# Substitutions in a minibinder against a phage head-tail connector

The target was a phage gp6-like head-tail connector protein from Mycolicibacterium. All structures and binding outcomes here were computed, and none was tested experimentally.

Target sequence: MPWQPPYASAADLAGWLGVEVDPELALATEAASRAIDRACNRQFGQISSSEFRYYTAEWHHDRWLVGIDDLMTDTSLTVEVDNDQDGVPEAEITEYRLTPINAAAIGKPWTAIEILPSSPVKPNGLHHGVRVSARWGWSAVPNAIKLATMIQASRLYERRQNVAGQLREKEVDDVRLQWGLTGGTVELDADVLASVGAYRRVWAAV

Starting binder: QKKRYREQFKRFMKKLEDFLENSGNEEALRQFMKLKRKIEENPPDDPEDFEKYMLKLLRQFEDNEEINESLFDIFIDFFRKR

Modelled complex:
């Protein structure tokens, strides 16, 4: 499953609508999925292999906290400091914990790294001074997100006003422009937006 | 087209009712039966009405992960199998 994948398949959407699969169905699921991401301020896919990402540590009373992208897999996780900001970390942090501490018990991602006060290696708070290697994202797309995506995609599909309810392949780029897939102009219907509210993430100020 | 969606919706609601009866969750069944009565007063005439009611069900059980997963499986299996 990639980063920012479609959360519903064209085949499932076709079955939902009682129509034959066509290219416009895939475009509708893409548009709806990206609208879900914008509404929730996160994405629900997972990269296939670990990659590095850079974050800024913030001091909170007695320890450093690092806000990170959604994480549900901690195998192969490494946390390193780049205290001179040259892009090459100096040292690894091994005394940390992932928070919220009970995230796994309720099927939610970790969203922060708490560096333990006992850690001999600490960041210095400089911008992007913590490098983290992980398999970023959600281990599975929540079913509520899949259903919300399916419903919004079905509405996008049915609201298109040209004579053909189905696209020929040469018209696919025109639909992509109409729905604003590259510009992110599709918005969720109010009832769909309300249905995914529990999945909204509030990020710390950047 | 209206008859087709109403018949599909009736079958869907019966599957969901059967699931909830077998789950042993009396509160969930009670909440479902209240929603079912409201829906029967204003049955869906098109796919958008159907979707509106499914979103209501999703919201009603959003905090019960077990029921929510089963709801989604029932939703998808129903439409995939016709």
């Amino acid at each position: 499953m990639p980063w920012q994948p479609p959360y519903a398949s064209a085949a499932d959407l076709a079955g939902w609508l009682g129509v034959e699969v066509d290219p416009e169905l895939a475009l509708a699921t893409e548009a709806a999925s990206r609208a879900i991401d914008r509404a929730c301020n996160r994405q629900f896919g997972q990269i296939s292999s670990s990659e590095f990402r850079y974050y800024t540590a913030e001091w909170h009373h007695d320890r450093w906290l690092v806000g990170i992208d959604d994480l549900m897999t901690d195998t192969s996780l490494t946390v390193e400091v780049d205290n001179d900001q040259d892009g090459v970390p100096e040292a690894e942090i091994t005394e940390y914990r992932l928070t919220p501490i009970n995230a796994a018990a309720i099927g939610k991602p970790w969203t922060a790294i708490e560096i333990l006060p006992s850690s001999p290696v600490k960041p210095n708070g400089l911008h992007h001074g913590v490098r983290v290697s992980a398999r970023w994202g959600w281990s599975a797309v929540p079913n509520a997100i899949k259903l919300a995506t399916m419903i919004q995609a079905s509405r996008l599909y049915e609201r298109r006003q040209n004579v053909a309810g189905q696209l020929r392949e040469k018209e696919v780029d025109d639909v992509r422009l109409q729905w604003g897939l590259t510009g992110g102009t599709v918005e969720l219907d109010a009832d769909v937006l309300a249905s995914v509210g529990a999945y909204r993430r509030v990020w710390a100020a950047v | 087209q209206k008859k087709r969606y109403r018949e599909q919706f009736k079958r869907f609601m019966k599957k969901l009712e059967d699931f909830l009866e077998n789950s042993g969750n009396e509160e969930a069944l009670r909440q479902f039966m209240k929603l079912k009565r409201k829906i029967e007063e204003n049955p869906p005439d098109d796919p958008e009405d159907f979707e509106k009611y499914m979103l209501k069900l999703l919201r009603q059980f959003e905090d019960n992960e077990e029921i929510n997963e089963s709801l989604f499986d029932i939703f998808i299996d129903f439409f995939r199998k016709r």

The 82-residue binder met the target through helices 3 and 4. Binder L55, L58, F72, F75 and F79 covered a largely hydrophobic surface including target W16, L147 and I151. Binder E51 and R80 formed salt bridges with target R155 and D12, respectively. Each variant was built on the working design, the best found up to that point.

## 1. R4L, E48I, E51K

Binder R4 had no steady contact, E48 lay near the like-charged target D189, and E51 rested on target W16 and I151 while pairing with R155. The variant's predicted interaction lost strength against the starting design, and no reliable pose emerged. Lysine facing target R155 may have been repelled, though no substitution was isolated.

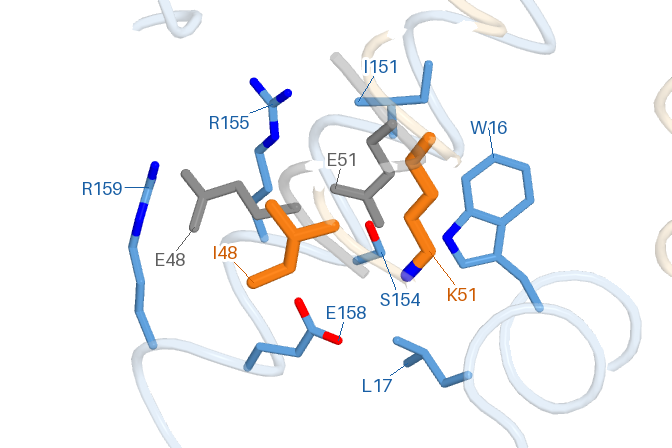
E51K and E48I near target W16, I151 and R155, with old side chains gray, new ones orange and target residues blue. These views use one predicted model apiece and draw its polar contacts as dashes; the text follows the consensus of the predictions, so the two can differ.

## 2. F72D

Binder F72 lay against target N143, K146 and L147. Edited this way, the binder was predicted to bind less strongly. Its placement became uncertain, probably because a short, charged side chain covered target L147 poorly.

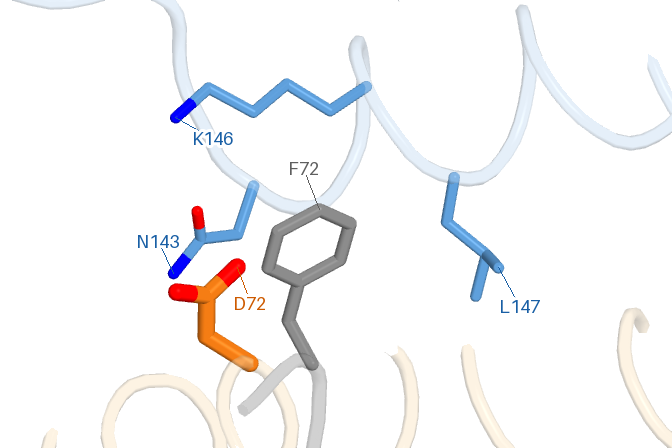
F72D overlaid on the earlier pose, beside target N143, K146 and L147.

## 3. F79M

Binder F79 leaned on target W16. With F79M included, the binder was expected to outbind the working design, and it was carried forward. M79 reached target D12, W16 and M150, while binder M54 gained contact with target L147. A flexible chain may have followed this surface better than a rigid ring.

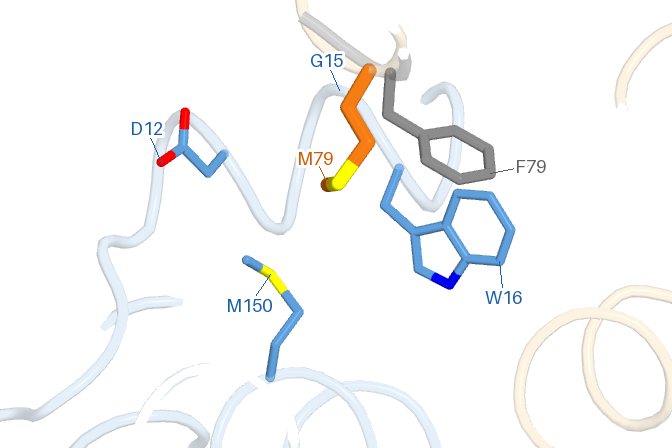
F79M among target D12, G15, W16 and M150.

## 4. E51H

Binder E51 now hydrogen-bonded to target W16 and S154, besides touching I151 and pairing with R155. The prediction for E51H was impaired binding, with no dependable pose. Losing the carboxylate's polar contacts apparently went uncompensated in this background.

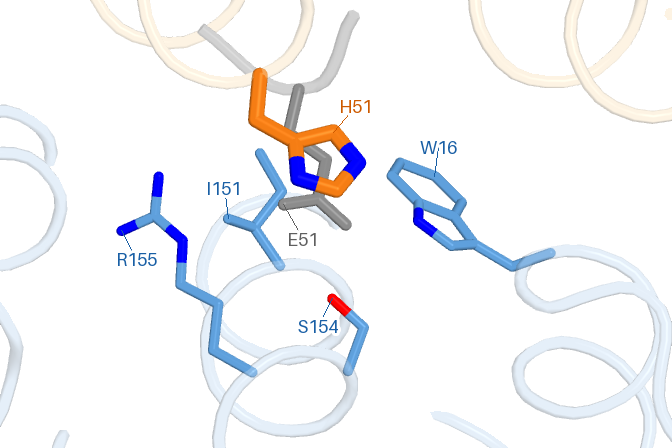
E51H beside target W16, I151, S154 and R155.

## 5. E51H, E69S, I76N

Binder E51 held those same contacts, E69 grazed target N143, and I76 rested on target D12 and M150. The modelled interaction gained strength, and this variant became the working design.

H51 lay on target I151 and hydrogen-bonded to R155, N76 hydrogen-bonded to target W16, and S69 remained marginal. Binder K52 and N68 gained contacts with target D191 and N143, respectively, while F50, L55 and R82 lost contacts and E48 approached the like-charged target D191. Since E51H alone had fared worse, its companions evidently mattered, perhaps because N76 supplied another polar partner for target W16.

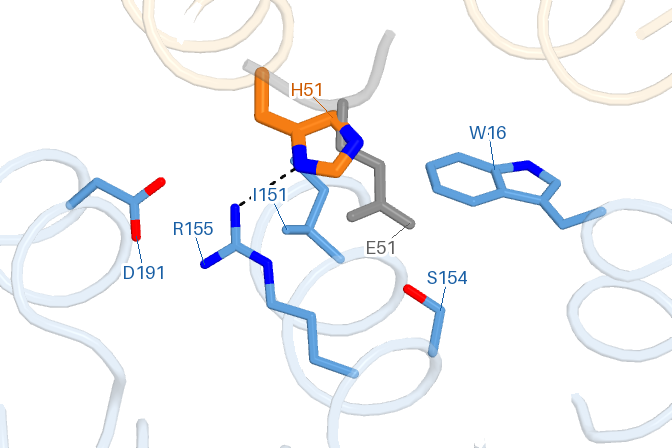
E51H near target W16, I151, R155 and D191.

## 6. L55Y, N68L

Binder L55 nestled among target L147, A148, I151 and S195, and N68 hydrogen-bonded to target N143. So edited, the binder was predicted to bind far less strongly and could not be placed reliably. Tyrosine may have crowded its site, and leucine could not supply the side-chain hydrogen bond. Either could have been responsible.

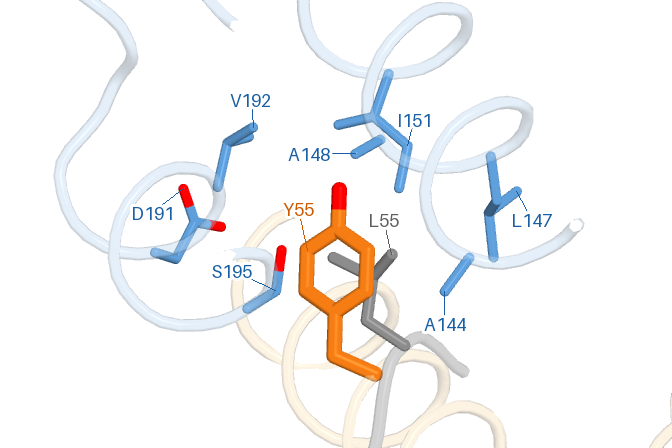
L55Y overlaid on the earlier pose, among target L147, A148, I151 and S195.

## 7. K52R

Binder K52 touched target D191. With arginine there, the binder was expected to outbind the working design, and the substitution was kept. R52 added a salt bridge to target D191, plausibly because its broad guanidinium group met the carboxylate more readily. Binder K81 also gained a backbone hydrogen bond with target G15.

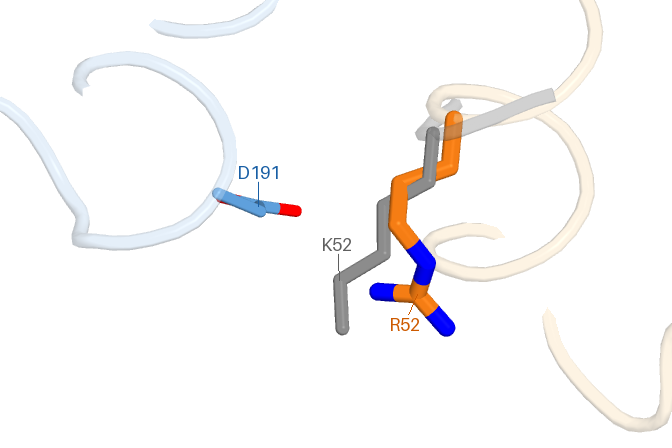
K52R beside target D191.

## 8. M54D, F72S, K81H

Binder M54 contacted target L147, and F72 covered target N143, K146 and L147. Binder K81 touched target L17 and G18 alongside its backbone bond to G15. The computed result was severely impaired binding, without a trustworthy pose. Replacing hydrophobic neighbors of target L147 with small polar residues was a likely cause, though K81H may have contributed.

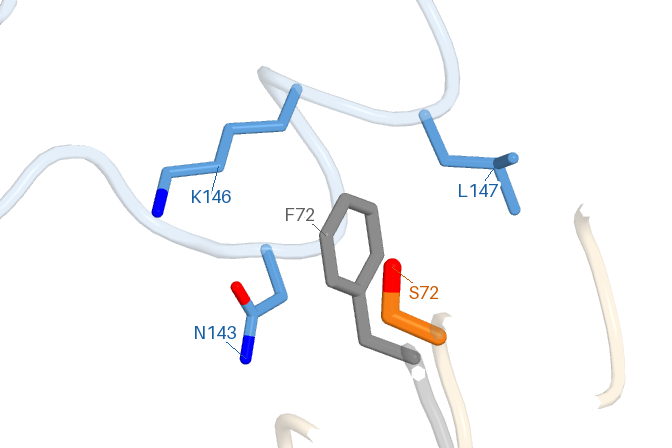
F72S overlaid on the earlier pose, near target N143, K146 and L147.

## 9. N68S

Binder N68 hydrogen-bonded to target N143. The variant's predicted interaction gained strength, making it the working design. S68 preserved the bond with a shorter side chain. Binder M54 reached target W16, E48 no longer sat near target D191, and K81 lost its backbone bond. A slight repositioning may have helped, but the contacts gave no clear explanation.

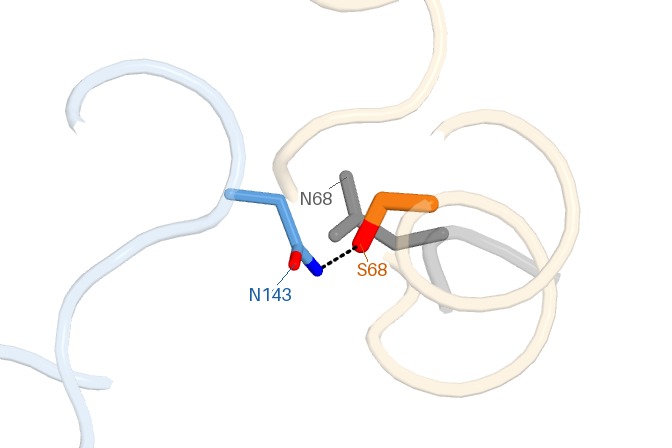
N68S beside target N143.

## 10. R4K

Binder R4, in helix 1, had no persistent target contact. With this substitution, the binder was predicted to bind about as strongly, and R4 was retained. K4 likewise stayed off the target, as might be expected of a conservative exchange away from the interface.

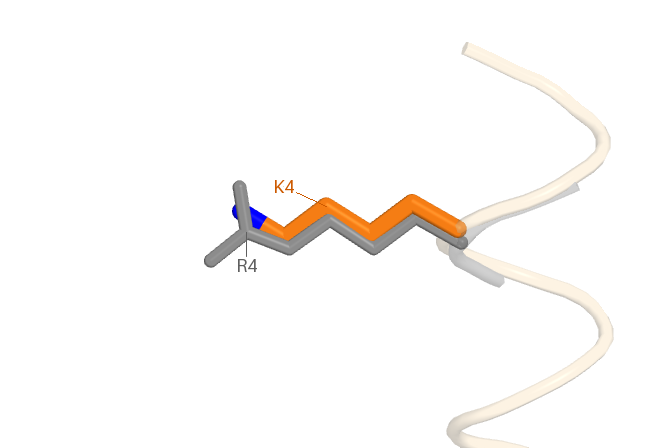
R4K, with no target residue close enough to be drawn.

## 11. M33L, F72L, F75I

Binder M33, in helix 2, had no steady contact. Binder F72 lay on target K146, L147 and M150, and F75 on target L147. With all three substitutions, the binder was expected to outbind the working design, and they were carried forward.

L72 covered target N143, K146 and L147, and I75 spanned target W16 and L147. Binder L33 stayed off the target, and M54 lost its packing against target L147. Smaller aliphatic chains may have fitted well together, although none could be credited individually.

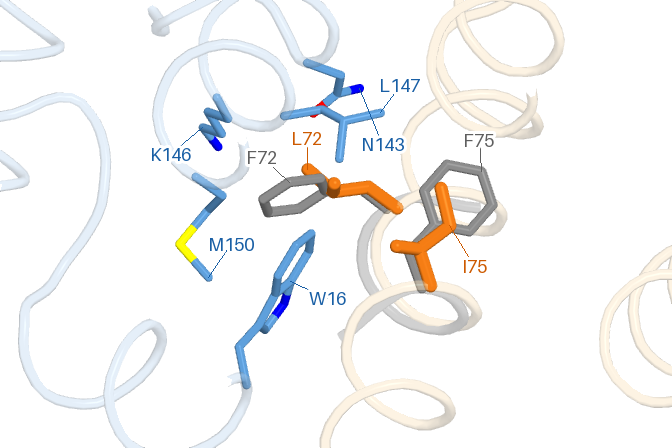
F72L and F75I near target W16, N143, K146, L147 and M150.

## 12. M54L, L58M

Binder M54 only brushed target W16 and L147, while L58 rested on target N143, A144 and L147. The prediction was improved binding, and both substitutions were kept.

L54 remained peripheral, and M58 retained leucine's partners. Binder L55 gained packing with target D191 and V192, and S68 with target N143, while S69 lost a hydrogen bond to that asparagine. The benefit may have come indirectly, from helix 3 settling more closely.

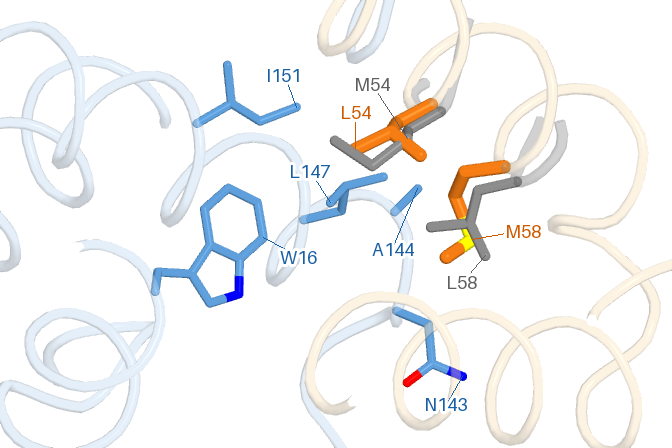
L58M and M54L near target W16, N143, A144, L147 and I151.

## 13. E65A, L72M

Binder E65 skimmed target N143, and L72 covered target N143, K146 and L147. The modelled interaction kept roughly the strength of the working design, which stayed unchanged. A65 remained marginal, and M72 packed only against target L147. Binder R52 gained packing on target D191 and S69 bonded to target N143, possibly offsetting that loss.

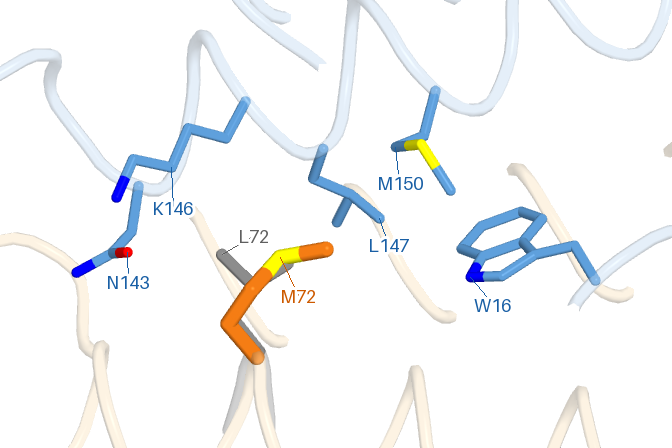
L72M near target N143, K146 and L147.

## 14. N76P

Binder N76 hydrogen-bonded to target W16. Carrying proline there, the binder was predicted to bind less strongly. P76 scarcely reached target W16, and binder I75 lost contact with target L147, although E65 gained a bond to target N143. Proline removed the hydrogen bond to the tryptophan and probably disturbed helix 4.

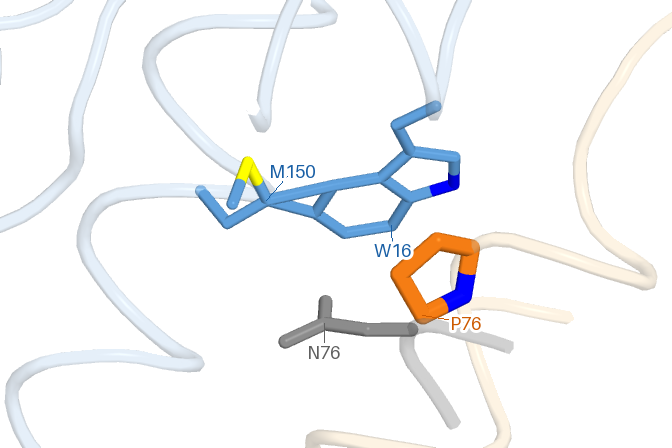
N76P beside target W16 and M150.

## 15. L72F, N76M

Binder L72 lay on target N143, K146 and L147, and N76 bonded to target W16. With both substitutions, the binder was expected to track the working design closely, and neither was adopted. F72 kept leucine's partners, M76 packed against target D12, W16 and M150, and binder H51 lost packing on target R155. Nonpolar contact at position 76 may have compensated for the missing hydrogen bond.

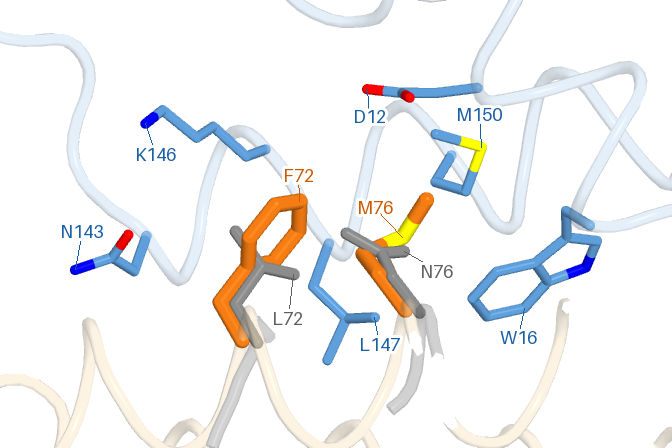
L72F and N76M near target D12, W16, N143, K146, L147 and M150.

## The final design and what the predictions favored

Variant 12 was the best overall, with a confidently modelled interface and far better predicted binding than the start.

Final binder: QKKRYREQFKRFMKKLEDFLENSGNEEALRQFLKLKRKIEENPPDDPEDFHRYLLKLMRQFEDNEEISSSLLDIINDFMRKR

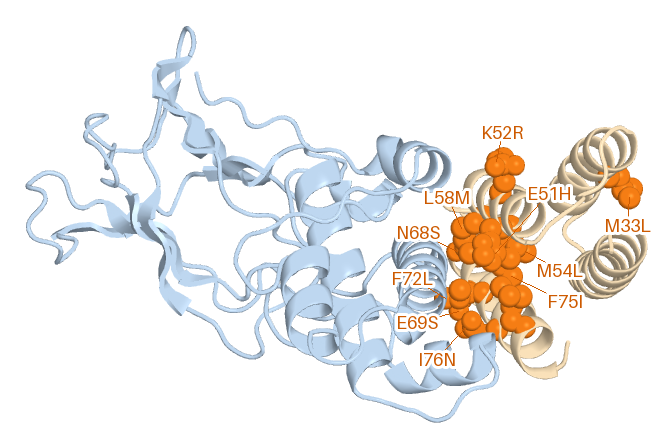
The final complex, with the target pale blue, the binder pale orange and side chains differing from the start as orange spheres.

The predictions favored hydrophobic cover over target W16, L147 and I151, supplied by binder L55, M58, L72, I75 and M79. Position 72 accepted leucine, phenylalanine or methionine in the backgrounds tried.

Around that patch, they favored binder S68 bonding to target N143 and arginine at position 52 near target D191, although its salt bridge was not evident in the final model. Binder R80 paired with target D12 but was never varied. Binder N76 bonded to target W16, with methionine a comparable option alongside L72F. Binder H51 bonded to target R155, but was favored only when introduced with E69S and I76N.

The predictions argued against aspartate at binder position 72 and proline at 76. Lysine at 51, aspartate at 54, tyrosine at 55, leucine at 68 and serine at 72 also warranted caution, though each was tried only alongside other substitutions.